# Designing a helical minibinder against ribosome-binding factor A

## The target surface

The binder covers a surface of ribosome-binding factor A from Bacteroidota where a helix, rich in nonpolar side chains, runs beside a more polar set of strands. The binder has 75 residues and reaches this surface with three helices. Every structure and binding outcome below comes from computation, and none has been measured.

Target sequence: MDSRRQQKIGMLMKEEFSSLLNKDYKVLFGKGLISVTNVKVTSDLSIARFYLSIFNVEDKEETLKRFRELTAEFRGKLGGKLRHQLRKIPEFEFYIDETLDYVFHMEQVLKDLKKE

Starting binder: SSRRDALAEGLREFLERHPDKTIEELIELFQDHKEKLRVMREEADDDDEDERKRLLKMINALDTQIEILEEIRAQ

The two are predicted to dock like this:
Amino acid sequence: MDSRRQQKIGMLMKEEFSSLLNKDYKVLFGKGLISVTNVKVTSDLSIARFYLSIFNVEDKEETLKRFRELTAEFRGKLGGKLRHQLRKIPEFEFYIDETLDYVFHMEQVLKDLKKE
Amino acid sequence: SSRRDALAEGLREFLERHPDKTIEELIELFQDHKEKLRVMREEADDDDEDERKRLLKMINALDTQIEILEEIRAQ
């Protein structure tokens, strides 16, 4: 069970990172739709795990790799924005959230069955 | 209908396999992506009928999933 502080930091980072992507990195992903679905911070507050819904891209693993390559830049920008609220910015980890993939796959499977 | 029932069963099964996710989190995710798809569709070239049609189909699919999630929550 996450502490109140872990939950607050996770929500804060989710909101700020979502804003950063929408303002400064929208062009990087072209027609891709990228959402931060959750940010979970470890109990010692040393790691922030960002869960990303990546949709409408040709290669999700390449997109995830680009996020990982930009980690230092992201930490710098979020650290600057959050310096009055966090003593130390956590290390970042990025993961794919496959919820939308499951939903659209399920829709397609049911559509294909009705054709037959 | 039987298609809607199958979609509801699939969503319940997904939620059972992912106890860390809540119905509210799924509704929020689907609403967020639906809005992004709407903006993308509004910004698409009028001449790109296939893209605009594809985006509309995805928006409608998310609408249906949100309705089903709301029904599951009301139970």

Each variant is built on the running best, initially the starting binder, and compared with it. Mutations are always in the binder.

## Around target L33 and F104

The first variant combines L to M at position 7 with L to E at position 37. Binder L7 rests against target M106, E107 and L110, and binder L37 against target L33. The variant's affinity probably sinks below that of the running best, and both mutations are dropped. No reliable bound structure emerges. A charge beside a leucine could be costly, but the two effects cannot be separated.

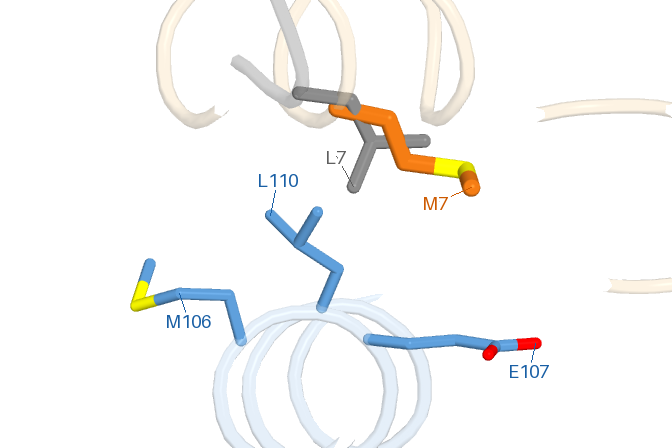
L to M at position 7 beside target M106, E107 and L110, with the old side chain gray, the new one orange and target residues blue. These views use one predicted model apiece and draw its polar contacts as dashes; a bond that most other predictions lack is treated as absent in the text.

Next comes K to M at position 36, where the lysine hydrogen-bonds to target S35 and the backbone of target I34. Predicted binding is on par with the running best, so lysine stays. Methionine lies against target L33 and S35, and this contact may offset the lost hydrogen bonds.

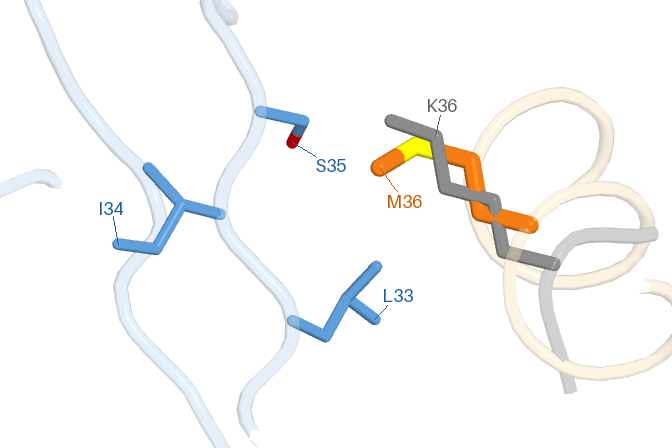
K to M at position 36, with target L33, I34 and S35.

A to F at position 61 replaces a small side chain touching target F104 and E107. The variant is expected to gain affinity and becomes the running best. The ring keeps both contacts and also reaches target V103, probably burying more nonpolar surface. Binder K57 also no longer sits near the like charge of target K111.

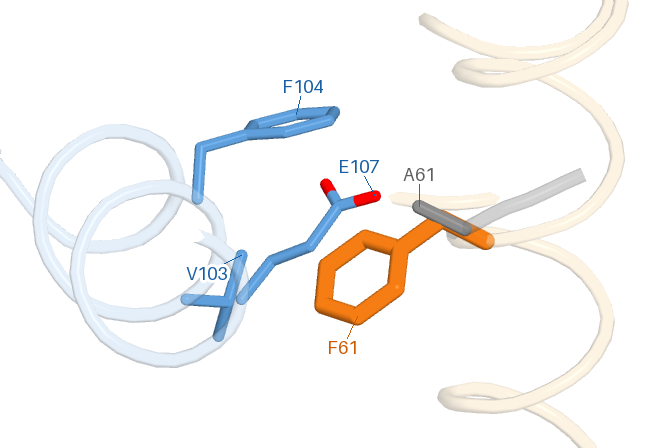
A to F at position 61, with target V103, F104 and E107.

Binder L11 only grazes target V103. If L to M at position 11 is introduced, modelled binding stays about the same, and leucine is retained. Methionine makes equally little contact, apparently offering the target nothing new.

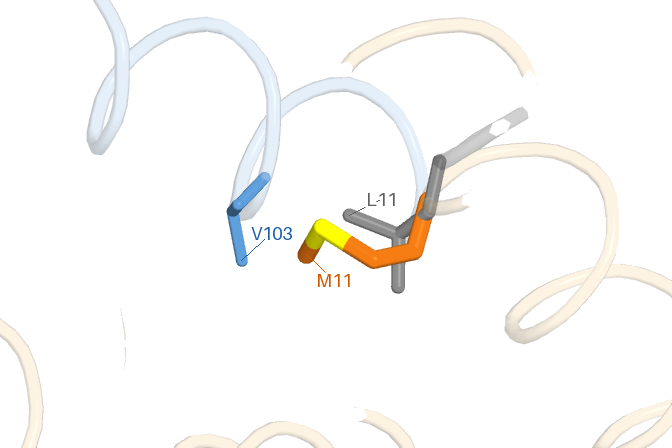
L to M at position 11, with target V103.

K to A at position 36 shortens the lysine, which now touches target L33 as well as bonding to I34 and S35. Affinity probably falls below that of the running best, so the mutation is discarded. Alanine keeps only the L33 contact. Binder D32 and H33 also lose contacts with target S35, and binder L29 with target L100. Since methionine is tolerated, side-chain length seems to matter more here than charge.

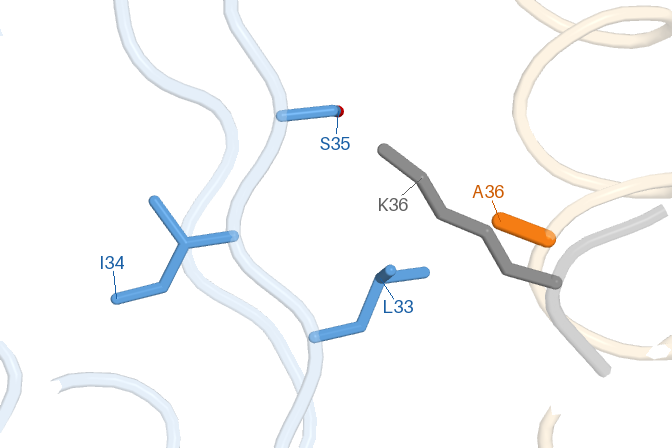
K to A at position 36, with target L33, I34 and S35.

L to Y at position 62 alters another neighbor of target F104. Computed binding is far weaker than that of the running best, and leucine remains. The complex cannot be modelled with confidence. Tyrosine may be too bulky, or its hydroxyl too polar, for this nonpolar site.

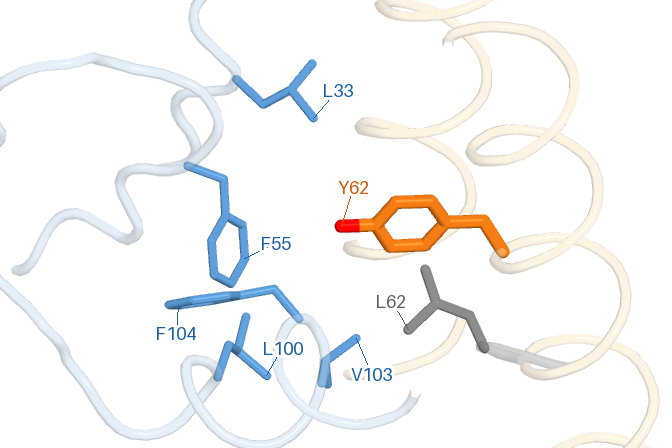
L to Y at position 62, with target L33, F55, L100, V103 and F104.

## Along the target helix, from L110 to T99

A to V at position 6 enlarges a residue lying against target L110. The variant is predicted to match the affinity of the running best and is not adopted. Valine touches the same leucine and finds no further partner.

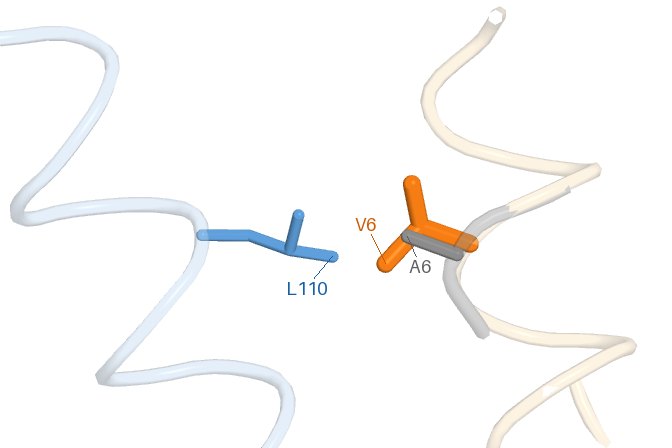
A to V at position 6, with target L110.

Binder F14 sits against target T99 and Y102. With F to Y at position 14, binding is expected to stay about the same, so phenylalanine is kept. Tyrosine preserves both contacts and hydrogen-bonds to T99, while binder L26 settles against that threonine too. The new bond may merely replace one with water.

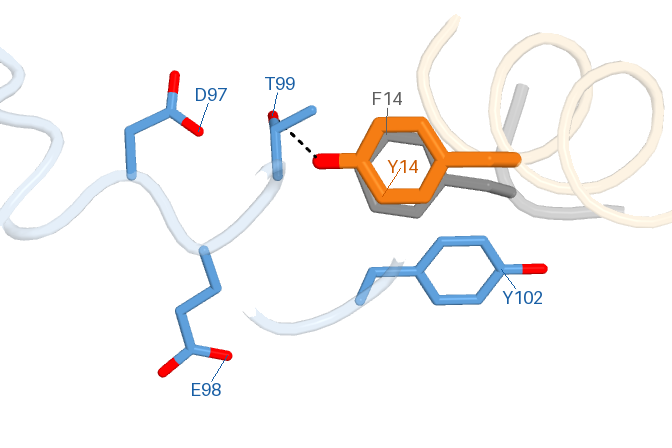
F to Y at position 14, with target D97, E98, T99 and Y102.

F to W at position 14 puts a double ring at the same contact with target T99 and Y102. Affinity probably drops far below that of the running best, and the variant is set aside. It yields no dependable binding arrangement, which suggests that the site has room for only a single ring.

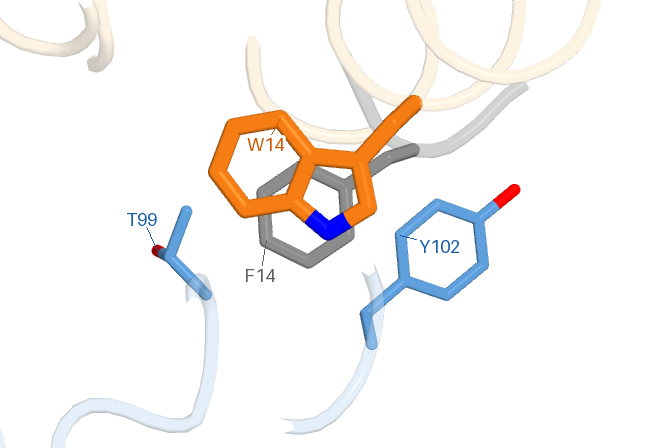
F to W at position 14, with target T99 and Y102.

The next variant pairs L to F at position 11 with M to G at position 58. Binder L11 skims target V103, whereas binder M58 nestles against target F55 and F104. Predicted binding is much weaker, and neither mutation is kept. The binder's placement becomes uncertain. Glycine removes a nonpolar side chain and tends to destabilize helices, while phenylalanine may crowd its neighbors, so either could be responsible.

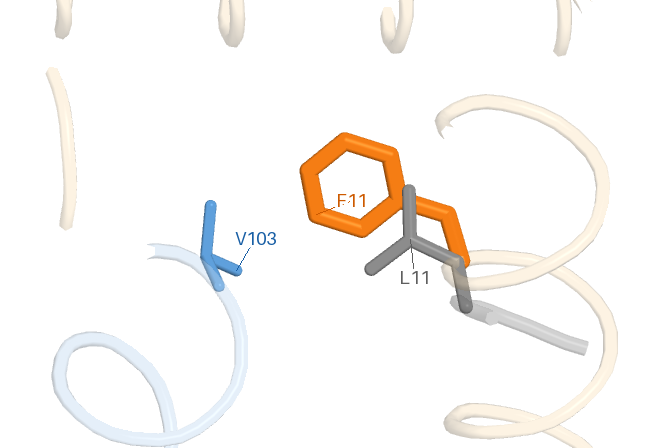
L to F at position 11, with target V103.

L to Q at position 26 changes a residue that just brushes target T99. The variant is expected to lose affinity, leaving the running best unchanged. Glutamine does hydrogen-bond to T99, so the target contacts do not explain the loss. Leucine may help hold the binder's own helices together.

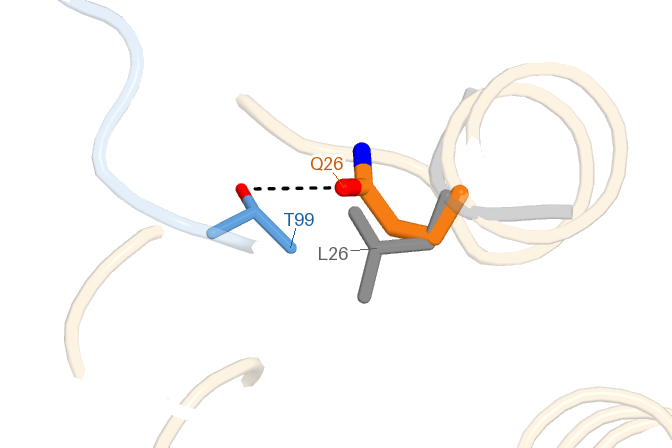
L to Q at position 26, with target T99.

## The rim and the target's strands

R to Y at position 3 comes together with M to F at position 40. In the running best, binder R3 only lightly touches target E107 and L110, and binder M40 lies against target K31 and L33. With both introduced, modelled binding improves, giving a new running best. Binder Y3 rests on target L110, and F40 keeps the methionine's partners. Binder H33 loses its contacts with target S35, and binder K36 its bond to the target I34 backbone. The rings may cover nonpolar surface better, but neither can be credited alone.

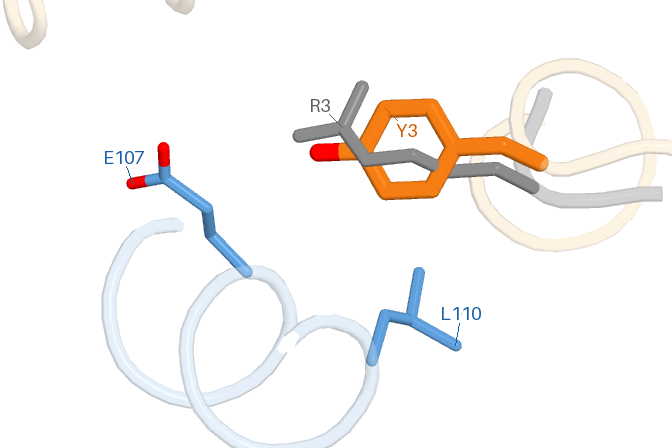
R to Y at position 3, with target E107 and L110.

L to I at position 29 reshapes a side chain touching target T37, T99 and L100. Affinity probably rises above that of the running best, and this variant takes its place. Isoleucine has the same partners, but binder E25 now hydrogen-bonds to target N38, and binder K36 to target S35. The different branching may seat the binder's second helix better against the strands.

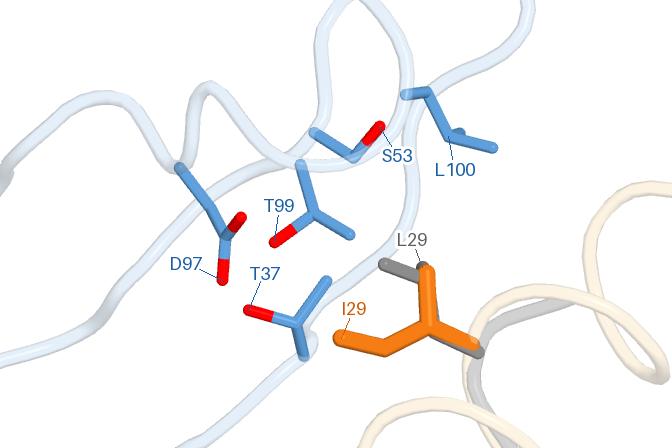
L to I at position 29, with target T37, S53, D97, T99 and L100.

E to Y at position 51 replaces a residue with no steady target contact. Computed binding is far weaker than that of the running best, so glutamate stays. Tyrosine reaches target K31, but three contacts disappear: binder L7 with target M106, binder E25 with target N38, and binder I29 with target T99. Such scattered losses suggest that the whole binder shifts.

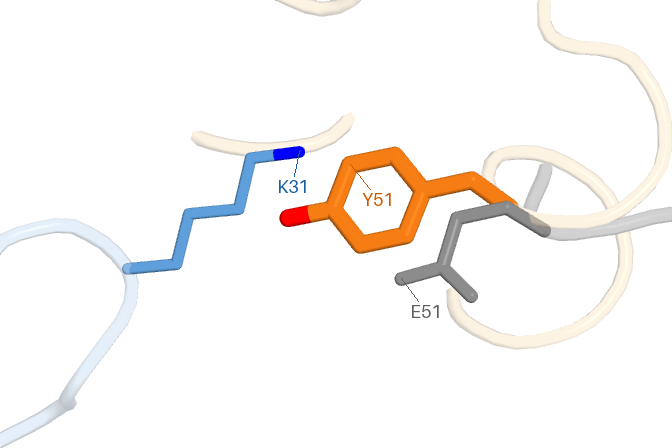
E to Y at position 51, with target K31.

F to Y at position 14 is now tested on the updated binder, whose phenylalanine still meets target T99 and Y102. The variant is expected to keep the affinity of the running best and is not carried forward. Again the hydroxyl bonds to T99 and binder L26 moves against it, with no evident benefit.

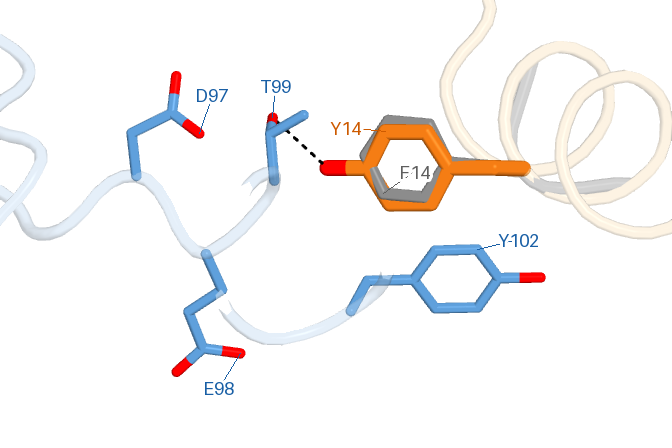
F to Y at position 14, with target D97, E98, T99 and Y102.

Binder A6 still faces target L110. If A to Q at position 6 is introduced, predicted binding stays about the same, and alanine remains. Glutamine keeps that single contact, as valine does, suggesting a tolerant site at the rim.

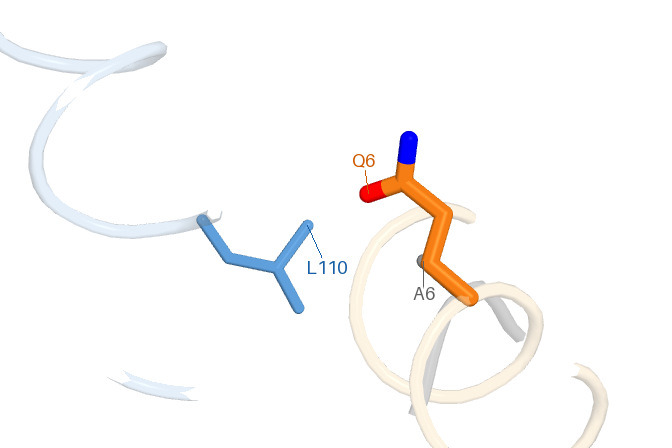
A to Q at position 6, with target L110.

D to E at position 20 lengthens a loop residue that forms a salt bridge with target K40. Affinity probably stays level with the running best, which is retained. Glutamate finds no lasting target partner, and contacts of binder Y3 with target K114 and binder L7 with target M106 also lapse. The salt bridge seems to contribute little, as is common for exposed charge pairs.

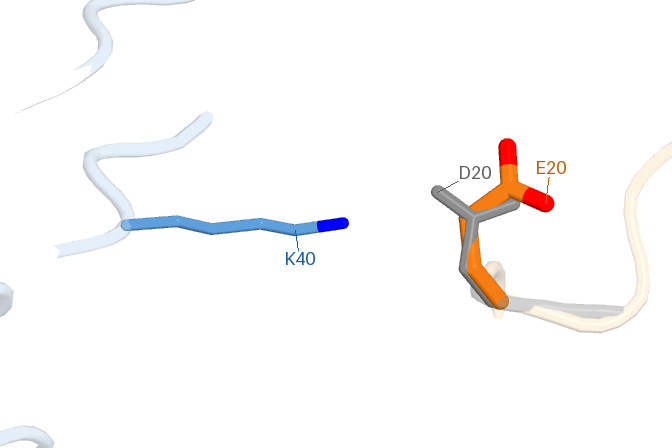
D to E at position 20, with target K40.

## The whole interface

The best design carries four mutations: R to Y at position 3, L to I at position 29, M to F at position 40 and A to F at position 61. Its interface is modelled with confidence, and its predicted binding is far stronger than that of the starting binder.

Final binder: SSYRDALAEGLREFLERHPDKTIEELIEIFQDHKEKLRVFREEADDDDEDERKRLLKMINFLDTQIEILEEIRAQ

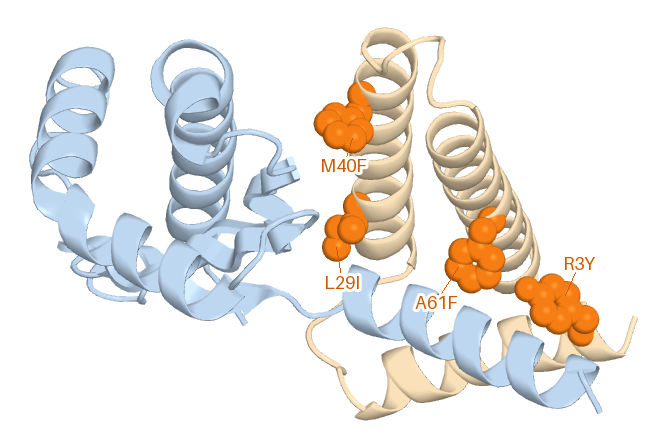
The final complex, with the target pale blue, the binder pale orange and the side chains that differ from the start as orange spheres.

The predictions favor close nonpolar coverage of the target helix. Binder F61, M58 and L62 surround target F104, while binder I29 and F30 cover target T99 and L100. Position 61 prefers phenylalanine to alanine, position 29 prefers isoleucine to leucine, and position 14 takes a single aromatic ring against target Y102. At the edges, binder Y3 near target L110 and binder F40 near target L33 are favored as a pair.

Beside target S35, binder position 36 appears to need a long side chain, charged or not. Position 6 tolerates several residues, and position 20 takes either acid. An added hydrogen bond to target T99 brings no predicted gain.

The predictions argue against tryptophan at binder position 14, tyrosine at 51 or 62, alanine at 36 and glutamine at 26. They also disfavor M7 combined with E37, and F11 combined with G58. Overall, they favor side chains sized to the available space over extra bulk or polar bonds for their own sake.